# Mutating an antibody Fv against a DUF448 domain-containing protein

The target was a DUF448 domain-containing protein from the Terrabacteria group.

Target sequence: MDEQKIIRKCTACSKELSRDKLIKITVNNQKEVEIMPDSKFFGRSAYICKDIDCIEKAFKKGRIFKILKIKQDETLKEKIRAVLEN

Starting Fv, with the heavy chain (HC) and light chain (LC) each numbered sequentially: VH: EVQLVESGGGVVQPGRSLRLSCAASGFTFDDYHMHWVRQAPGKGPEWVAVIKEEGDGTHSADSVKGRFTISRDNSFNTLYLQMNSLGPEDTAVYYCARMDFGDSSDSPSFYLDFWGQGTLVTVSS VL: QSVLTQPPSVSGAPGQRVTISCTGSSSNMGEINYVHWYQQLPGRAPKLLIFDNNKRPSGVPDRFSGSKSGTSASLAITGLQTEDEAYYYCQSTEKNSPAAVFGGGTKVTVL

In silico complex, binder last:
């Protein structure tokens, strides 16, 4: 277990936060996307605060798609919002 | 500038162990998946193992599974390869390499954009 | 045994064009698989030369180019120079895997 603080930058607000306060989104080499991916899912990652305003901002400007280098996908926002409901 | 410097290679007898290290500098180490790749004399490269940027997932080639363990310490910007039960087939130059991803929205690829200079491991009696 | 197949050697005179092939299967060189190329100068580590089939990293001259069709890829070197004498390796990935697969390498000899 790595107890070291892992700091990542939110795609939307650019704040640097502890990794546990962020939603991680990873895209693999098949362009499949996982939200909060498990250990066996390798790929490019981006991070968004667990905050509805940050989620809306990341999708409104298309910034998340640019960072992940994937095509626009309107279903992805709702999948990410579901993390906040848990 | 990106630098990757491997160390820990040497000559060992079959059945013994070695631990390789790779010191990284010039980039944000904990943003990147890292790989070990080896190259036997006169042969092409052979992929050995990968570790995720946070150290929370690994995958290894079948030829080394159960014998080699990749690990990392992000506080010291260092990648490791623990090699146990070494045999002559493990003789090679071992490189650490940084993984990057394709830059097109339609590209489902990764490549190794920087490699270290390598460290030689020789397994002989 | 390398997973991807390359010719062991090609040669050309300075200024000529040479090509290097790289052939795989539908699982590692299919429609969704991209090919990358590395140059390994004598006594040196491999260095990225071409990524995503045909893209050049900053600093790689445009006389190096790549293409892919079906399960085969090609690296072309035009205006061949003596410093291009090296081994060249292709690389892809298996579907749904973080593992790299490599070709056995092609030695380019400048005559």

All structures and outcomes here were computed, with each verdict resting on a model's rating of the predicted interface rather than on a measurement.

## 1. HC V50W + HC D106W

This mutant was predicted to bind far worse than the starting design. HC V50 in CDR-H2 had rested against target F42, and HC D106 in CDR-H3 had formed a salt bridge with target K71. The mutant could not be placed reliably, so crowding by the tryptophans was only a possible explanation.

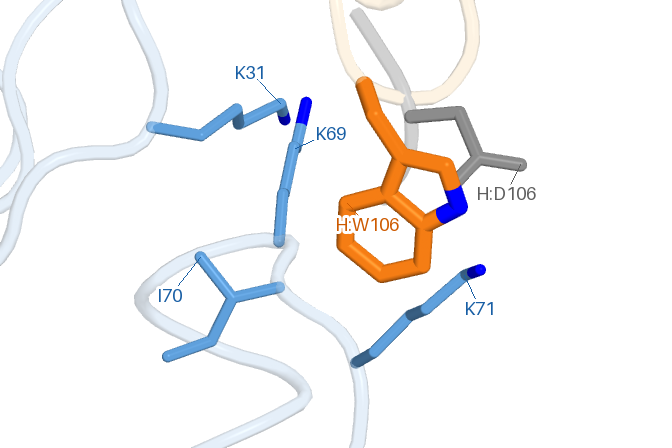
HC D106W with target K31, K69, I70 and K71; the old side chain is gray, the new one orange and the target residues blue. The close-ups each come from a single predicted structure, whose polar contacts are dashed; the description keeps to bonds found in a majority of the models.

## 2. HC D56S + HC S105W + HC D106Y

These mutations were predicted to impair binding severely. HC D56 in CDR-H2 had only grazed target S39, while HC S105 in CDR-H3 had brushed target K31 and K69 through K71. No dependable complex emerged. Removing two acids, including the partner of target K71, may have suited this basic surface poorly.

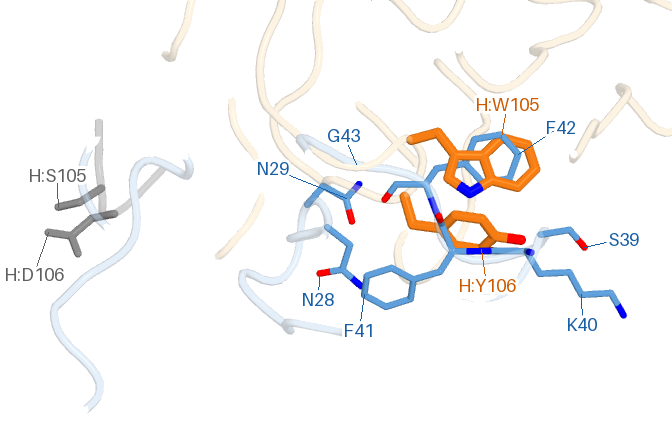
HC S105W + HC D106Y overlaid on the earlier design's pose, with target N28, N29 and S39 through G43.

## 3. HC V50P + HC P108D

The pair was far inferior by the score. It replaced the valine against target F42 and a CDR-H3 proline that lay against target N29 and K31. The new binding geometry was uncertain, but proline restricts the backbone, so adding one and removing another could have reshaped both CDRs.

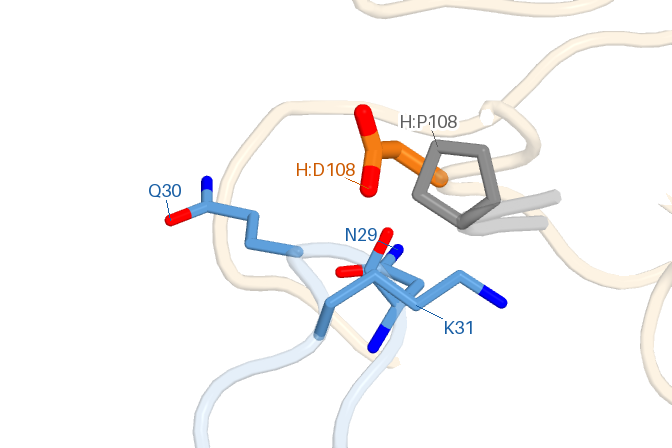
HC P108D with target N29, Q30 and K31.

## 4. HC S104F + HC S107G + LC P98L

This mutant was expected to be a much weaker binder, leaving the starting design as the running best. In CDR-H3, HC S104 and HC S107 had lightly touched target K69 and K31, respectively. LC P98 in CDR-L3 had packed against target F42. Altered loop shape was a plausible cause, though there was no trustworthy pose to check.

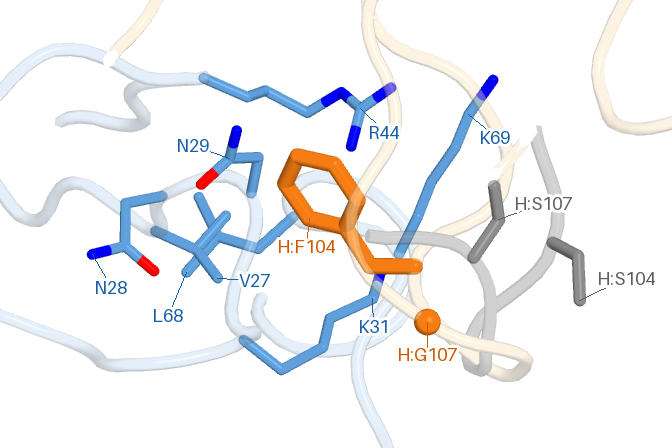
HC S104F + HC S107G overlaid on the earlier design's pose, with target N29, K31, R44 and K69.

## 5. HC D31N + HC E54D + LC N96G

This combination was predicted to improve binding and became the running best. In CDR-H1, HC N31 hydrogen-bonded to target R8 in place of a salt bridge, and neighboring HC D30 also lost its bridge to that arginine. The shorter HC D54 in CDR-H2 gave up target K24 but kept its salt bridges to target R8 and R19 and its packing against I6 and R19.

In CDR-L3, LC N96 had only skimmed the surface, whereas LC G96 made backbone hydrogen bonds to target N29 and Q30, perhaps because glycine let the loop settle closer. HC D56 gained a salt bridge to target R19, and HC F110 gained packing against target N29 and G43. All three mutations were carried forward, their separate contributions unknown.

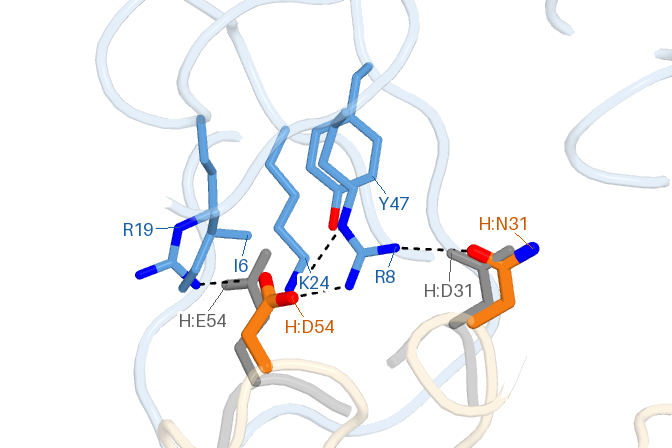
HC E54D + HC D31N with target I6, R8, R19, K24 and Y47.

## 6. HC G57S + HC D103N + HC F110M

The result was a much poorer predicted binder than the new running best. HC G57 had made glancing contact with target S39 and F42, as had HC D103 with target K69. HC F110 in CDR-H3 had been more engaged, lying against target N28, N29 and G43. Flexible methionine may have been a poor substitute for its flat ring, but the model gave no reliable arrangement.

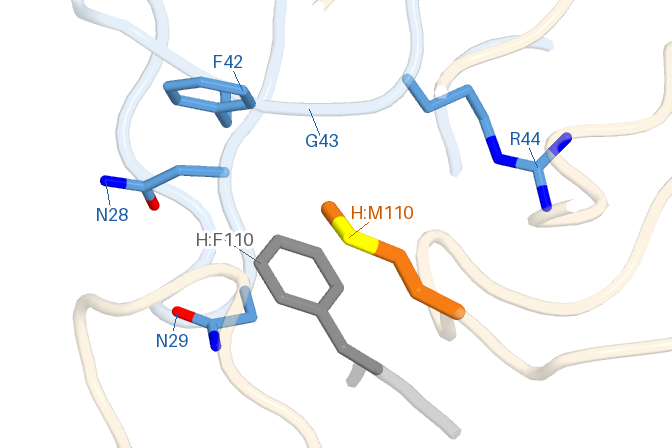
HC F110M with target N28, N29, F42, G43 and R44.

## 7. HC S107F + LC S97T

This pair was predicted to bind far worse. The local contacts did not explain it: HC F107 kept the serine's packing against target K31 and added N29, while LC T97 retained the backbone hydrogen bond to target N29. Elsewhere, HC F110 lost its packing against target N29 and G43, and HC N31 lost its hydrogen bond to target R8, although HC D30 regained its salt bridge there. The cost may have come from that wider rearrangement.

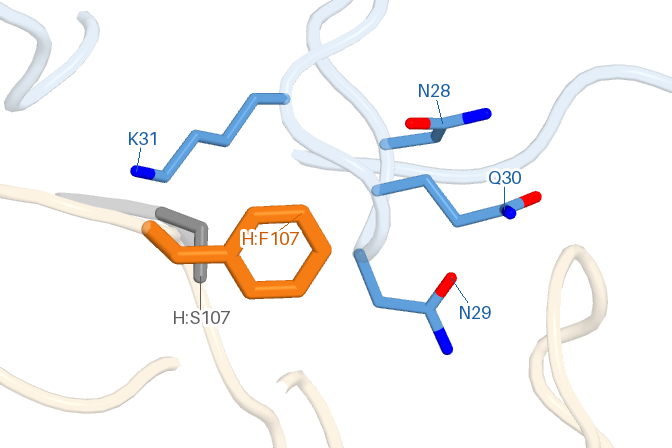
HC S107F with target N28, N29, Q30 and K31.

## 8. HC D103L + LC I32L

This mutant was superior by the score, and both mutations entered the running best. HC L103, like the aspartate before it, hardly touched target K69. In CDR-L1, LC I32 had packed against target Q30, and leucine reached K31 as well, possibly because it branches farther from the backbone. LC T93 gained a hydrogen bond to target N29, while backbone bonds from HC D106 to target K31 and from LC G96 to target Q30 disappeared. Neither mutation could be credited alone.

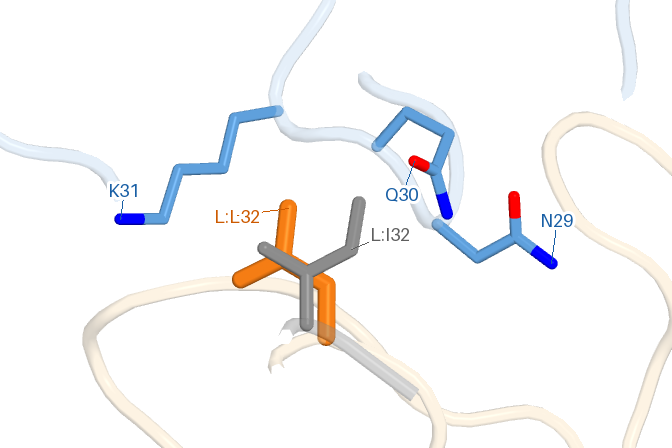
LC I32L with target N29, Q30 and K31.

## 9. HC K52N + LC L32G + LC S97V

These changes were predicted to impair binding. In CDR-H2, HC K52N removed a positive charge near target K24 and exchanged hydrogen bonds to the backbone of target D38 and F41 for one to S39. Nearby HC E53, D54 and D56 all gained polar contacts.

The light chain lost ground, however. LC G32 had no lasting contact, LC V97 lacked the backbone hydrogen bond to target N29, and LC T93 lost its bond there too. Those losses probably outweighed any gain in CDR-H2.

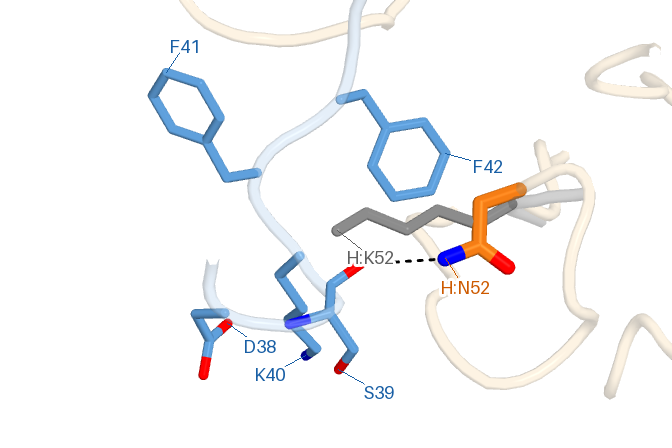
HC K52N with target D38, S39, K40, F41 and F42.

## 10. HC G57F + HC S105E + HC P108N

A much weaker binder was expected from this set. HC G57 and HC S105 had been marginal contacts, whereas HC P108 had sat against target V27 and N28. With no credible pose, the cause stayed open. Losing the rigid proline or putting a ring in place of glycine could each have disturbed a loop.

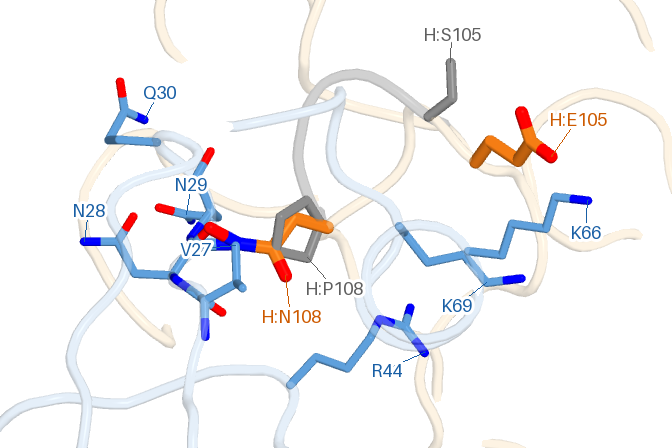
HC P108N + HC S105E with target V27, N28, R44 and K69.

## 11. HC D54Y + HC H59Q + LC L32T

This mutant was far inferior to the running best by the score. HC Y54 packed against target I6 and R8 but could not replace the aspartate's salt bridges to R8 and R19. Bridges from HC E53 to target K24 and from HC D56 to target R19 also went, with HC D56 switching to target K24. HC Q59 still lay against target F42, and LC T32 traded packing for hydrogen bonds to target Q30. The disrupted charge network seemed the likeliest cause.

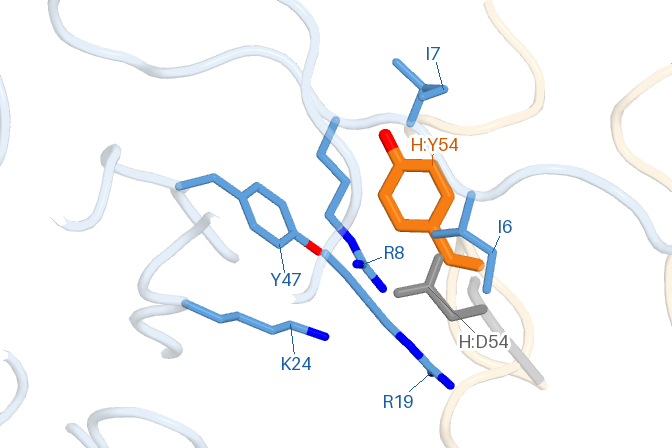
HC D54Y with target I6, R8, R19, K24 and Y47.

## 12. HC D54Y + HC D56S + HC G57S

These CDR-H2 mutations were predicted to impair binding greatly. HC D54 had paired with target R8 and R19, and HC D56 with target R19, while HC G57 had made little contact. The mutant had no well-defined placement, but losing both carboxylates presumably left those arginines short of partners.

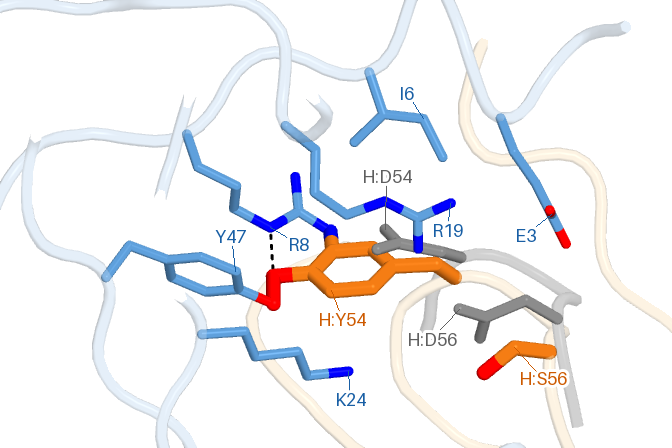
HC D54Y + HC D56S with target I6, R8, R19 and K24.

## 13. HC G102N + LC G96Y + LC S97R

This was a far poorer predicted binder. Each position lost a backbone hydrogen bond: HC N102 only brushed target R44, LC R97 only brushed target N29, and LC Y96 held no steady contact. LC L32 also slipped off target K31, and LC T93 lost its bond to target N29. The larger side chains may have kept the loop backbones from approaching closely enough.

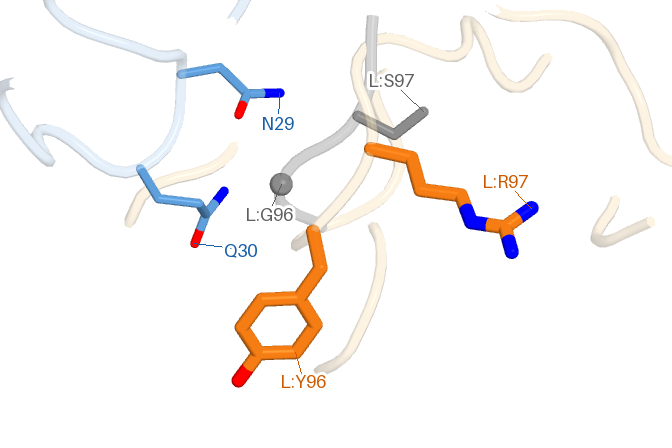
LC G96Y + LC S97R with target N29 and Q30.

## 14. HC D54F + HC S105L + HC F110Y

The trio was predicted to bind much worse. HC F54 packed against target I6, R8 and Y47 at the expense of the aspartate's salt bridges. HC Y110 lost the phenylalanine's hold on target N29 and G43, which suggested little room for an added hydroxyl. New packing between HC L105 and target K69, and a restored backbone bond from HC D106 to target K31, apparently did not compensate.

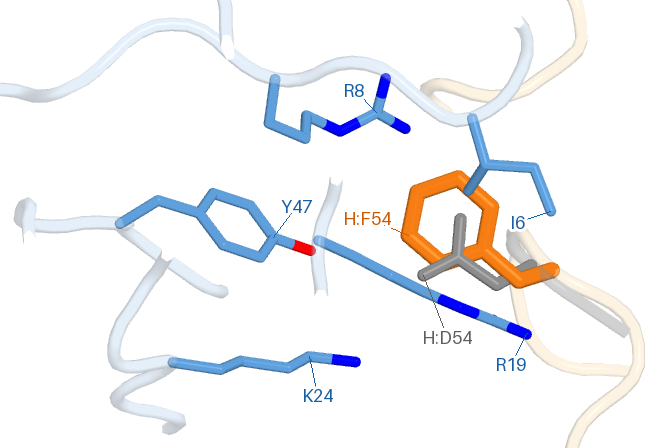
HC D54F with target I6, R8, R19, K24 and Y47.

## 15. HC K52N + HC H59W + HC S107F

This mutant was expected to be a stronger binder and became the running best. HC N52 removed the like charge near target K24, hydrogen-bonded to the backbone of target S39 and stayed against F42. HC H59 had packed against target F42; the larger HC W59 kept that contact, lay along target K40 and hydrogen-bonded to its backbone, as an indole NH can. HC F107 covered target N29 as well as K31.

HC D56 gained a backbone bond to target S39, while hydrogen bonds from HC H33 to target G43, HC E53 to target Y47 and LC T93 to target N29 were lost. HC K52N and HC S107F had each appeared in an inferior mutant, both times alongside a change at LC S97. Their effects may have depended on their companions, or HC H59W may have supplied the gain.

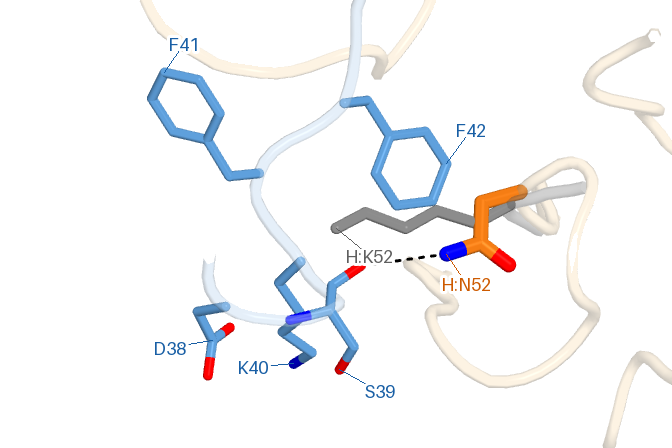
HC K52N with target D38 through F42.

## 16. HC E53I + HC D54Y + HC F110D

Against the new running best, this set was far inferior by the score. HC E53 had made a backbone hydrogen bond to target R8, and HC D54 had bridged target R8, R19 and K24. HC F110 had packed against target N29, F42 and G43. No convincing complex was obtained, plausibly because charge was stripped from the basic patch and added where a ring had fitted.

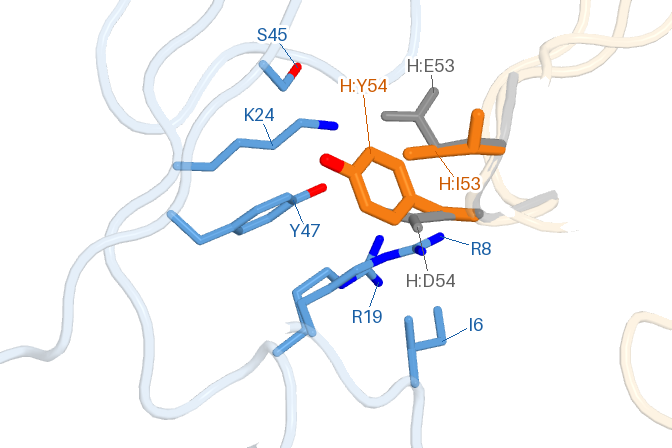
HC D54Y + HC E53I overlaid on the earlier design's pose, with target I6, R8, R19, K24 and Y47.

## 17. HC E53P + HC F110R

This pair was predicted to bind far worse. Proline may have distorted the CDR-H2 backbone that bonded to target R8, and arginine replaced the ring beside target F42 and G43 with a positive charge facing an already basic partner. The pose was too uncertain to distinguish these explanations.

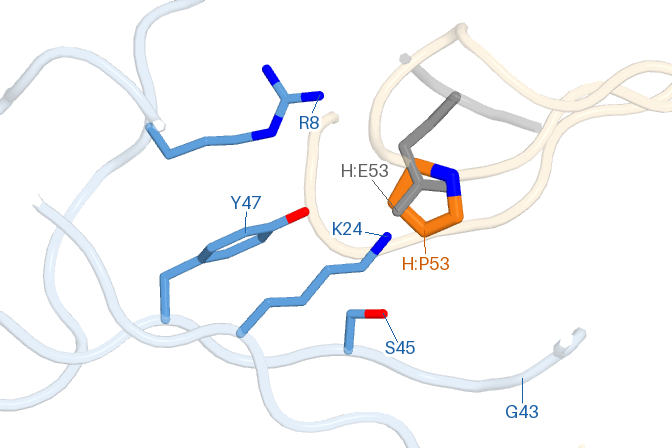
HC E53P with target R8, K24, G43, S45 and Y47.

## 18. HC D54Y + HC D56F + HC T58I

This mutant was a much poorer predicted binder, and the running best stood. HC T58 had only grazed target K40 and F42, but the two aspartates had between them paired with target R8, R19 and K24. The new contacts could not be established, though the loss of charge pairing was again a reasonable suspect.

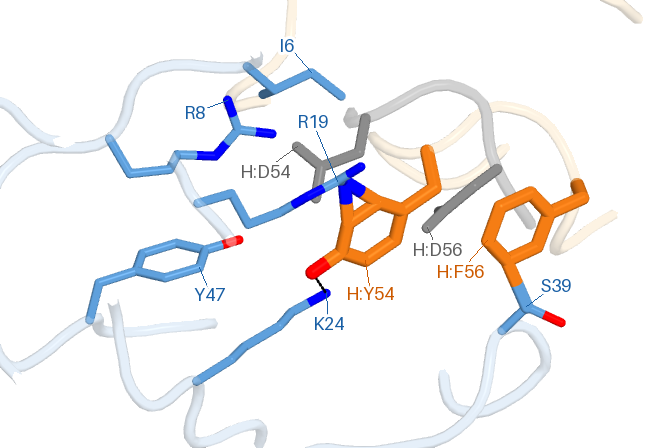
HC D54Y + HC D56F with target R8, R19, K24 and S39.

## The overall best design

Mutant 15 was the overall best and was predicted to bind far better than the starting design. It carried HC D31N + HC K52N + HC E54D + HC H59W + HC D103L + HC S107F + LC I32L + LC N96G.

Final sequence: VH: EVQLVESGGGVVQPGRSLRLSCAASGFTFDNYHMHWVRQAPGKGPEWVAVINEDGDGTWSADSVKGRFTISRDNSFNTLYLQMNSLGPEDTAVYYCARMDFGLSSDFPSFYLDFWGQGTLVTVSS VL: QSVLTQPPSVSGAPGQRVTISCTGSSSNMGELNYVHWYQQLPGRAPKLLIFDNNKRPSGVPDRFSGSKSGTSASLAITGLQTEDEAYYYCQSTEKGSPAAVFGGGTKVTVL

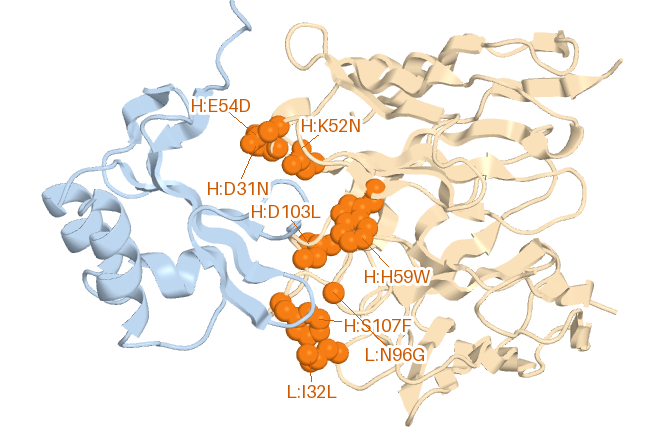
The final complex, with the target in pale blue, the binder in pale orange and the side chains that differ from the start as orange spheres.

## What this target wanted from a binder

The predictions favored acidic CDR-H2 side chains facing target R8, R19 and K24, especially aspartates at HC 54 and HC 56. Around target F42, they favored close packing by HC H33, V50, N52, W59 and F110 together with LC P98. HC F101 and HC P108 covered the adjoining target G43 and R44. Along target N29 to K31, the preferred design combined hydrophobic LC L32 and HC F107 with small residues at LC 96 and LC 97, the latter bonding through its backbone.

The predictions disfavored every mutant that put an aromatic residue at HC 54 or replaced HC V50, D56, G57, D106, P108, F110 or LC S97. Those mutations always came with others, so they marked positions to treat cautiously rather than individual requirements. Added bulk fared best when it extended existing packing and left the acids and the small, closely approaching loop residues in place.